Designing a Minibinder Against a Rieske Domain-Containing Protein

A surface that mixes exposed backbone, small hydrophobic groups and charges of both signs poses a difficult chemical problem. A binder has to cover the nonpolar parts without stripping water from polar groups that it cannot pair with. Here such a surface belonged to a Rieske domain-containing protein, and the design was a 90-residue minibinder. All structures and binding outcomes were computed predictions, and none was measured at the bench.

Target sequence: MQYEQAQSMSVVYNLGLATRVPLGEGRTFTVGERTVAVFRTRSGALLATQAECPHQRGPLADGLLGGNVLVCPLHGYKFDIKTGLAVGHACGSLKTYTVELSDREEILLRVEDS

Starting binder: MIKRKYYLDLGGDLYIKVIQESEEAPVVFMILNESLDDNSFYYGEITNPSDKPKIDEIVEFAKKAKSKEEIKNFIKKLLPDIEIEYYKVQ

Structure prediction before any mutation:
Amino acid sequence: MQYEQAQSMSVVYNLGLATRVPLGEGRTFTVGERTVAVFRTRSGALLATQAECPHQRGPLADGLLGGNVLVCPLHGYKFDIKTGLAVGHACGSLKTYTVELSDREEILLRVEDS
Amino acid sequence: MIKRKYYLDLGGDLYIKVIQESEEAPVVFMILNESLDDNSFYYGEITNPSDKPKIDEIVEFAKKAKSKEEIKNFIKKLLPDIEIEYYKVQ
């Protein structure tokens, strides 16, 4: 009898050069069977979230990032992009992803299947 | 479908960001400074179809503005009924 157990697995995807995401903007990437929004702050920091807003699937990569606050472009729901937690409203949170630069300035995205 | 996207560096760490995903979508804007010590921004939406093109006038004014408050005040003058939100993140 095979028994299945949920495991926390971590896979690192190389999404190419960080310059694919302009400073202060976000871009959507296809990562395995999902889509992810990757943002680059003016200081060059990388941040990553699920691609769609949890309420109406607004495209978060087109959203507006001010400080750590990401604003969905469709209905203005706001989220702390580092934690995924809602800001100023009671709604669902965003899934966030660990993202960092390689030594060649490439986007390394870590995805945990749980 | 008409989409708008204006992501403008206005100088002095001042930025205006505008997005409209489709002709039917609201015009969403954010006015911010991008500095280590200022995580605050003004946010608003233009939903009335006849008002949506006015965002172009707002963007042109923003290119000459010196502060977030100047732009916000211009928007309120142009669109007296608009609600503009202020967020300050610690």

The starting binder presented a beta sheet to the target. Its I19, M30, F41 and Y43 covered a patch including target L64, G66, V69, V71 and P73, flanked by target R42, D62 and K78. Each mutant was made from and compared with the current lead, the best design so far. Edited residues always belong to the binder.

The first mutant was K17->E/L32->T/F41->I. K17 had hydrogen-bonded to the backbone of target L65, L32 had grazed target L65 and G66, and F41 had rested on target G66 and V69. The edits were predicted to impair binding and were dropped. No reliable bound arrangement emerged. Glutamate cannot replace lysine as a hydrogen-bond donor, which may have mattered, but the three effects could not be separated.

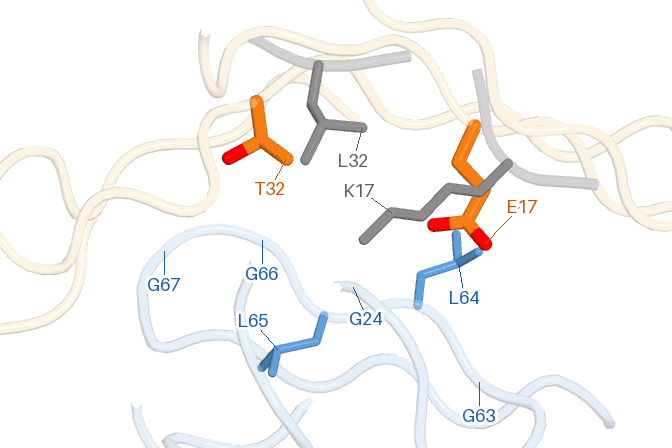
K17->E and L32->T are shown near target G24, L65 and G66, with old side chains in gray, new ones in orange and target residues in blue. Each close-up shows one of several predicted models, with close polar atoms joined by dashes; only those that persist from model to model count as bonds in the text.

S50->K changed a serine in the first helix that had no lasting contact with the target. It was predicted to be neutral and was not kept. The lysine found no partner either, presumably because it lay too far from the interface.

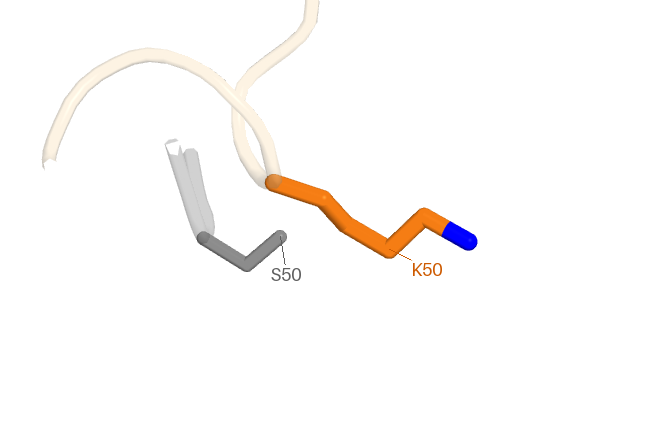
S50->K is shown with no target residue close enough to draw.

F41->H replaced the fourth-strand ring lying over target G66 and V69. The modelled interaction got weaker, so phenylalanine stayed. The mutant could not be placed with confidence. Glycine leaves a flat surface for a ring to cover, and the smaller, more polar histidine probably covered it less well.

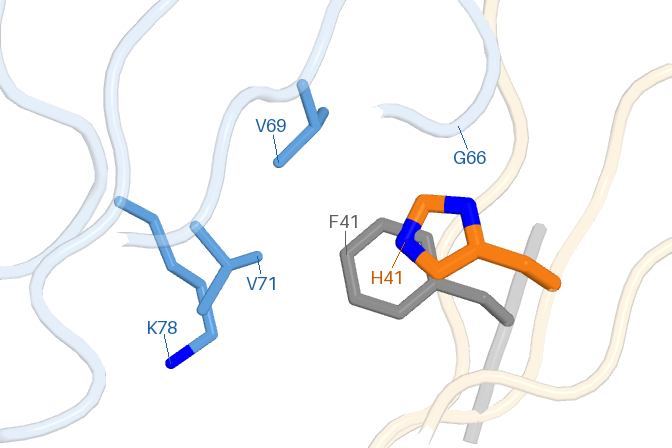
F41->H is shown with target G66, V69, V71 and K78.

Y7->D/K17->E/F41->L altered the first-strand tyrosine against target G24 and E25, the lysine bonded to target L65, and the ring over target G66 and V69. The predicted effect was negative, and the mutant was discarded. Its contacts were too uncertain to read. New acids near target E25 may have been repelled, although the loss of a donor or of either ring could also have contributed.

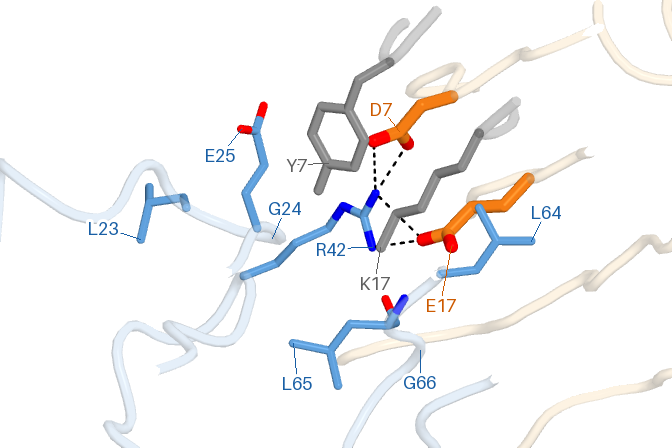
K17->E and Y7->D are shown with target G24, E25, R42 and L65.

M30->L edited a central residue of the third strand that reached target L64, L65, G66 and V71. Predicted binding stayed about the same, and methionine was retained. Leucine engaged only target L64, suggesting that a similarly sized hydrophobic group could serve without reproducing every contact.

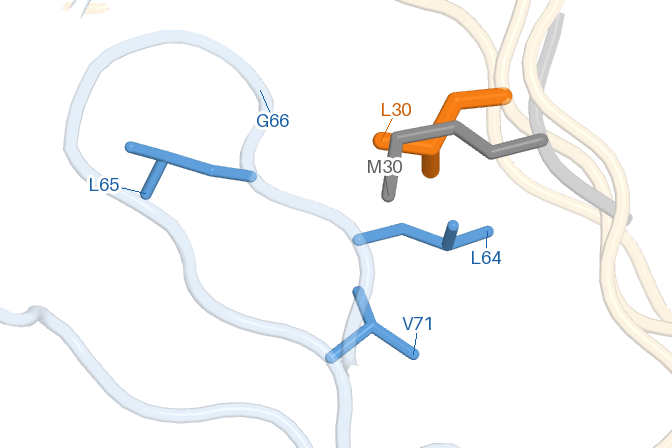
M30->L is shown with target L64, L65, G66 and V71.

In K5->L/V28->I/Y87->H, K5 had sat near the like charge of target R27, V28 had brushed target L64 and P73, and Y87 had leaned on target K78. The combination was predicted to be neutral and was set aside. L5 had no persistent contact, I28 met target P73, and H87 stayed against target K78. The individual effects may have been small, or may have cancelled.

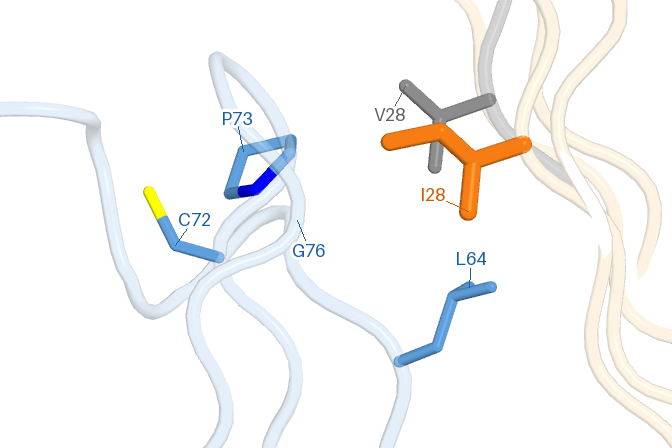
V28->I is shown with target L64, C72, P73 and G76.

I19->V shortened a second-strand residue touching target D62, L64 and P73. This was predicted to improve binding greatly, and the mutant became the current lead. Valine kept only the contact with target L64. The extra carbon of isoleucine may have crowded the site or shielded target D62 from water, though the contacts alone did not explain so large a gain.

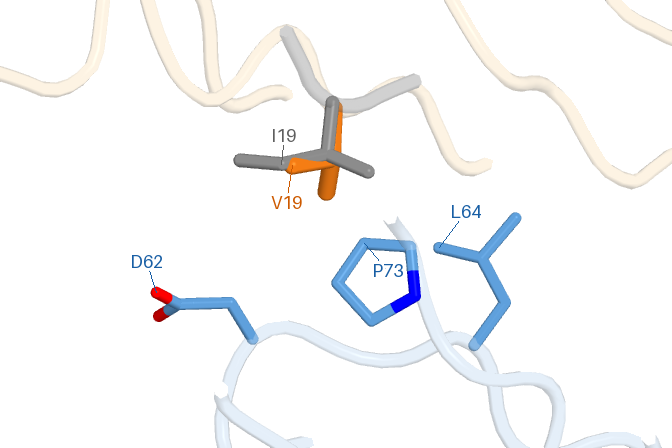
I19->V is shown with target D62, L64 and P73.

E34->V replaced a loop glutamate lying against target R42. It was predicted to destabilize the complex severely and was rejected. No dependable complex remained to inspect. A likely cause was the loss of a negative charge beside the arginine, for which valine offers no substitute.

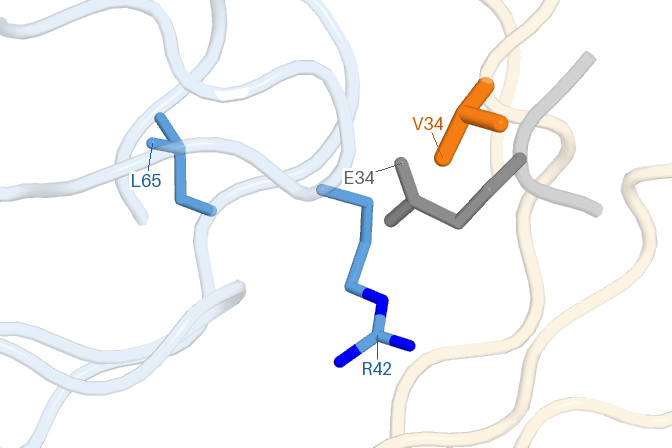
E34->V is shown with target R42 and L65.

I2->P/Y15->R/M30->A changed a loop residue skimming target D62, a second-strand tyrosine hydrogen-bonded to target R42, and the methionine over target L64 to G66. The modelled interaction got much weaker, and the current lead stood. The binder's position became uncertain. Alanine plausibly left a hollow at the center of the interface, but no edit was isolated.

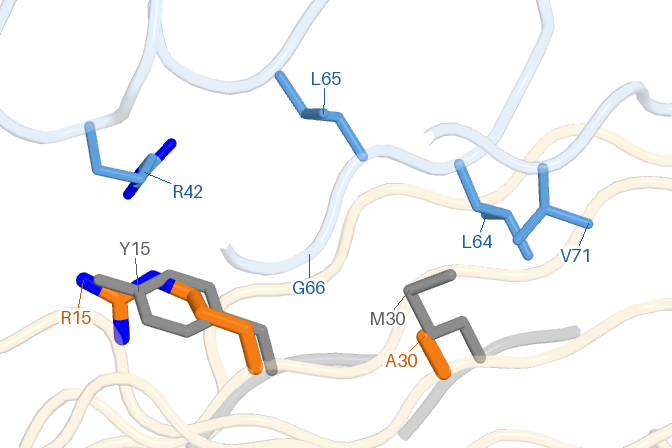
M30->A and Y15->R are shown with target R42, L64, L65 and G66.

Y15->D/M30->S/L32->F changed the same tyrosine and methionine, plus the leucine lightly touching target L65 and G66. The set was predicted to be strongly deleterious and was dropped. There was no trustworthy structure to explain why. Serine may have removed needed hydrophobic bulk, while phenylalanine may have been too large for its place.

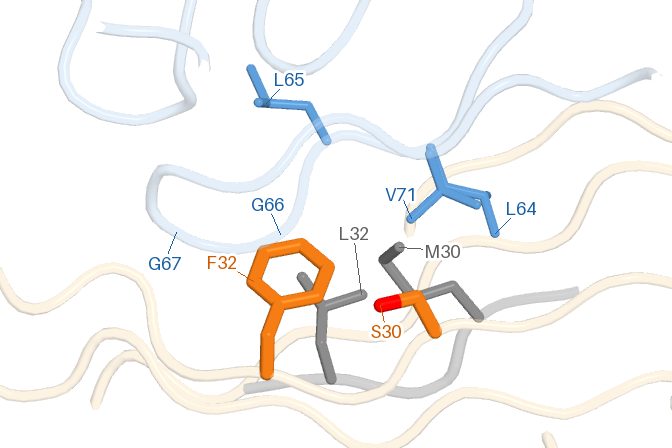
M30->S and L32->F are shown with target L64, L65, G66 and G67.

L10->E altered a first-strand leucine with no regular target partner. The predicted effect was strongly negative, so leucine stayed. The mutant had no well-defined placement, and interface contacts did not explain the loss. Leucine may have supported the binder's own core, where a charge would be costly.

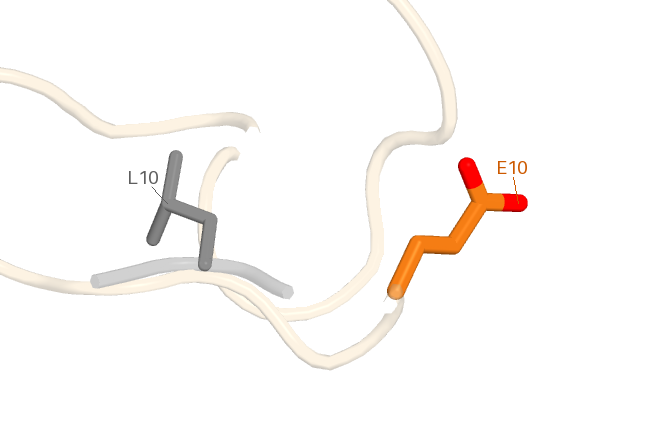
L10->E is shown laid onto the earlier design's pose, with no target residue close enough to draw.

E34->Q/F41->W/E85->Q involved the glutamate beside target R42, the ring over target G66 and V69, and a fifth-strand glutamate salt-bridged to target K78. Together they were predicted to impair binding greatly, and none was kept. New contacts could not be assigned. Neutralizing the partners of two positive residues was one plausible cause, and the bulk of tryptophan another.

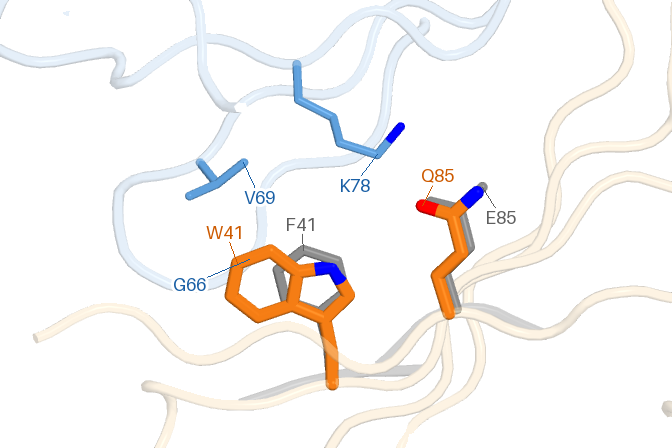
F41->W and E85->Q are shown with target G66, V69 and K78.

In Y15->F/F29->K/N39->V, Y15 had hydrogen-bonded to target R42, while F29 and N39 had only grazed target L64 and G67, respectively. The modelled interaction became far weaker, and the mutant was discarded. No convincing binding geometry appeared. Phenylalanine lacks the tyrosine hydroxyl, but lysine at binder position 29 might also have disturbed the fold.

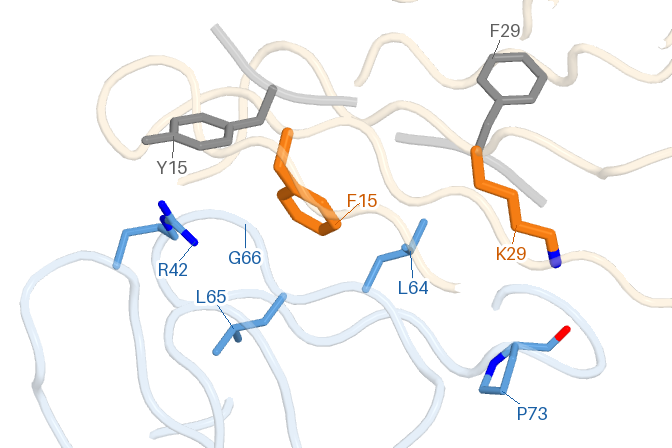
Y15->F and F29->K are shown with target R42, L64, L65 and P73.

V28->Q replaced a third-strand valine that now rested against target L64. The edit was predicted to be beneficial and joined V19 in the current lead. Glutamine hydrogen-bonded to the backbone of target C72 and lay against target P73. Isoleucine had reached that proline in an earlier combination without a net gain, so the backbone bond was the likelier source of benefit.

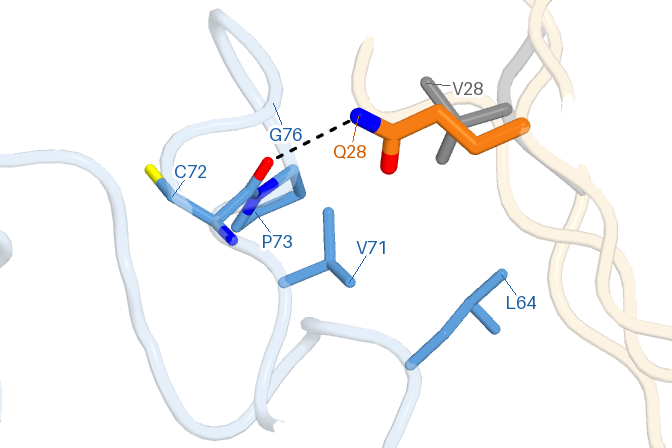
V28->Q is shown with target L64, V71, C72 and P73.

S35->Q lengthened a loop residue that had no consistent target contact. Predicted binding was essentially unchanged, and serine was retained. Glutamine also went unpartnered. Elsewhere binder V89 gained a contact with target G67, apparently too minor to matter.

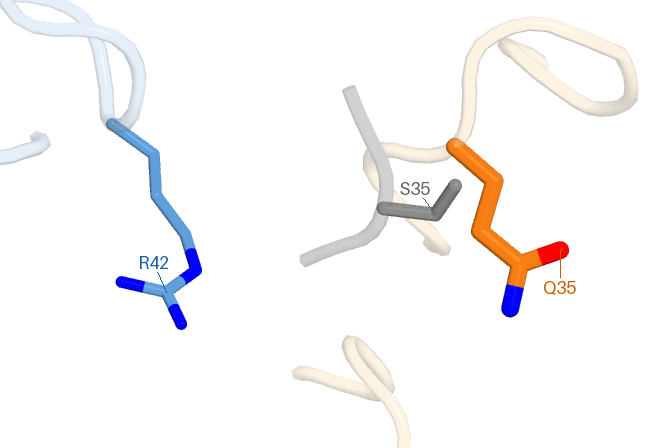
S35->Q is shown with target R42.

F29->R changed a third-strand phenylalanine in marginal contact with target L64. It was predicted to destabilize the complex greatly and was rejected. The binder could no longer be positioned reliably. Side chains alternate faces along a strand, so with binder Q28 and M30 facing the target, F29 probably pointed into the binder's core. A buried charge would fit both this result and the earlier mutant with lysine here.

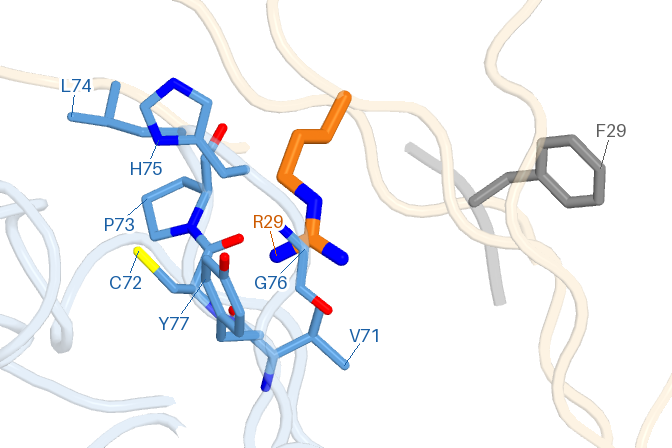
F29->R is shown laid onto the earlier design's pose, near target V71 through Y77.

Y7->N/Y15->R/E21->M edited the rim. In the current lead, Y7 only brushed target L23, E25 and R42, and Y15 only brushed target R42. The loop residue E21 touched target P59, P73, L74 and the like-charged D62. The predicted effect was positive, and all three edits were carried forward. N7 hydrogen-bonded to target E25, M21 lay against target P59, D62 and P73, and R15 sat near the like charge of target R42. Relief of the acid repulsion and the new hydrogen bond may have outweighed that pairing, but no single edit could be credited.

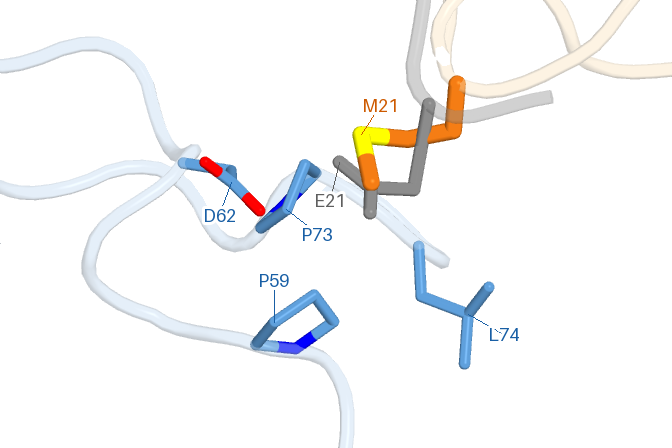
E21->M is shown with target P59, D62, P73 and L74.

L32->I reshaped the third-strand leucine that skimmed target L65 and G66. The modelled interaction held about level, and leucine stayed. Isoleucine settled against target G66, but the closer contact seemingly added little.

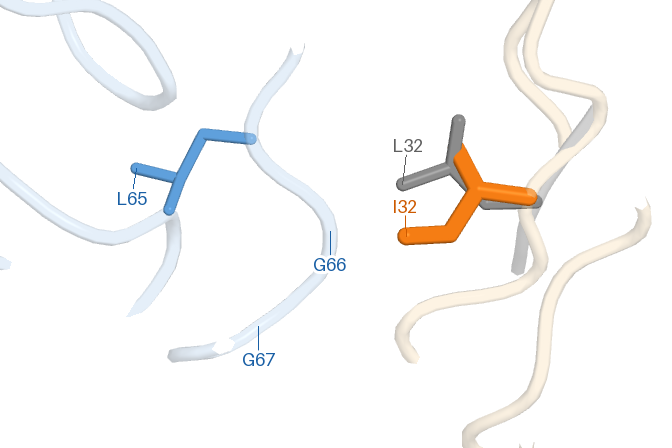
L32->I is shown with target L65, G66 and G67.

K77->S removed a second-helix charge that had no sustained target contact. It was predicted to be neutral and was not adopted. Serine made no such contact either, as expected for a position away from the binding face.

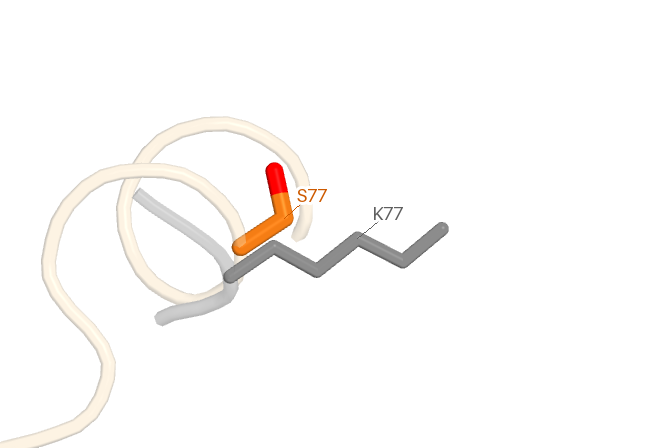
K77->S is shown with no target residue near enough to draw.

The best design overall carried Y7->N/Y15->R/I19->V/E21->M/V28->Q. It was predicted to bind far better than the starting binder, with a confidently modelled interface.

Final binder: MIKRKYNLDLGGDLRIKVVQMSEEAPVQFMILNESLDDNSFYYGEITNPSDKPKIDEIVEFAKKAKSKEEIKNFIKKLLPDIEIEYYKVQ

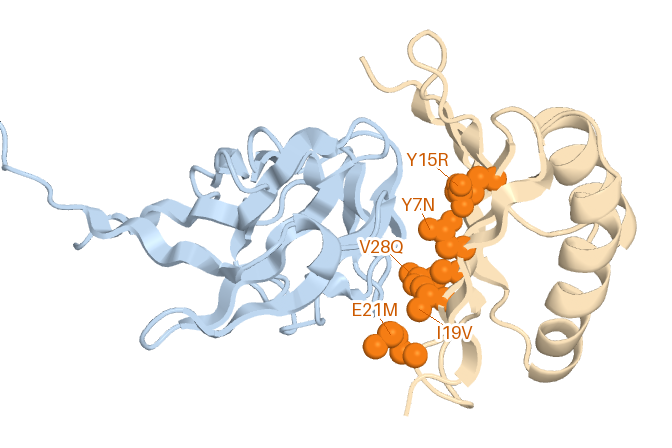
The whole final complex is shown with the target in pale blue, the binder in pale orange and the side chains that differ from the start as orange spheres.

For this target, the predictions favored a hydrophobic center of carefully matched size. On the binder, that meant valine rather than isoleucine at position 19 against target L64, methionine or leucine at 30, and phenylalanine at 41 over target G66 and V69. Every mutant that replaced F41 fared worse, though only histidine was tested alone. Binder Y43, Y87 and V89 extended the covered surface toward target V71, K78 and G67.

Around that center, the predictions favored polar side chains able to reach target backbone: binder Q28 to target C72, and binder K17 to target G24 and L65. Binder E34 and E85 formed salt bridges with target R42 and K78. Of these four binder residues, only Q28 and E34 were supported by single edits. At the rim, binder N7, R15 and M21 were favored as a group, which placed an amide by target E25 and an uncharged chain by target D62.

The predictions argued against removing the acid at binder position 34 and against charging the probable core positions 10 and 29. Less directly, because other edits came along, they also argued against an acid at 17 and a very small side chain at 30.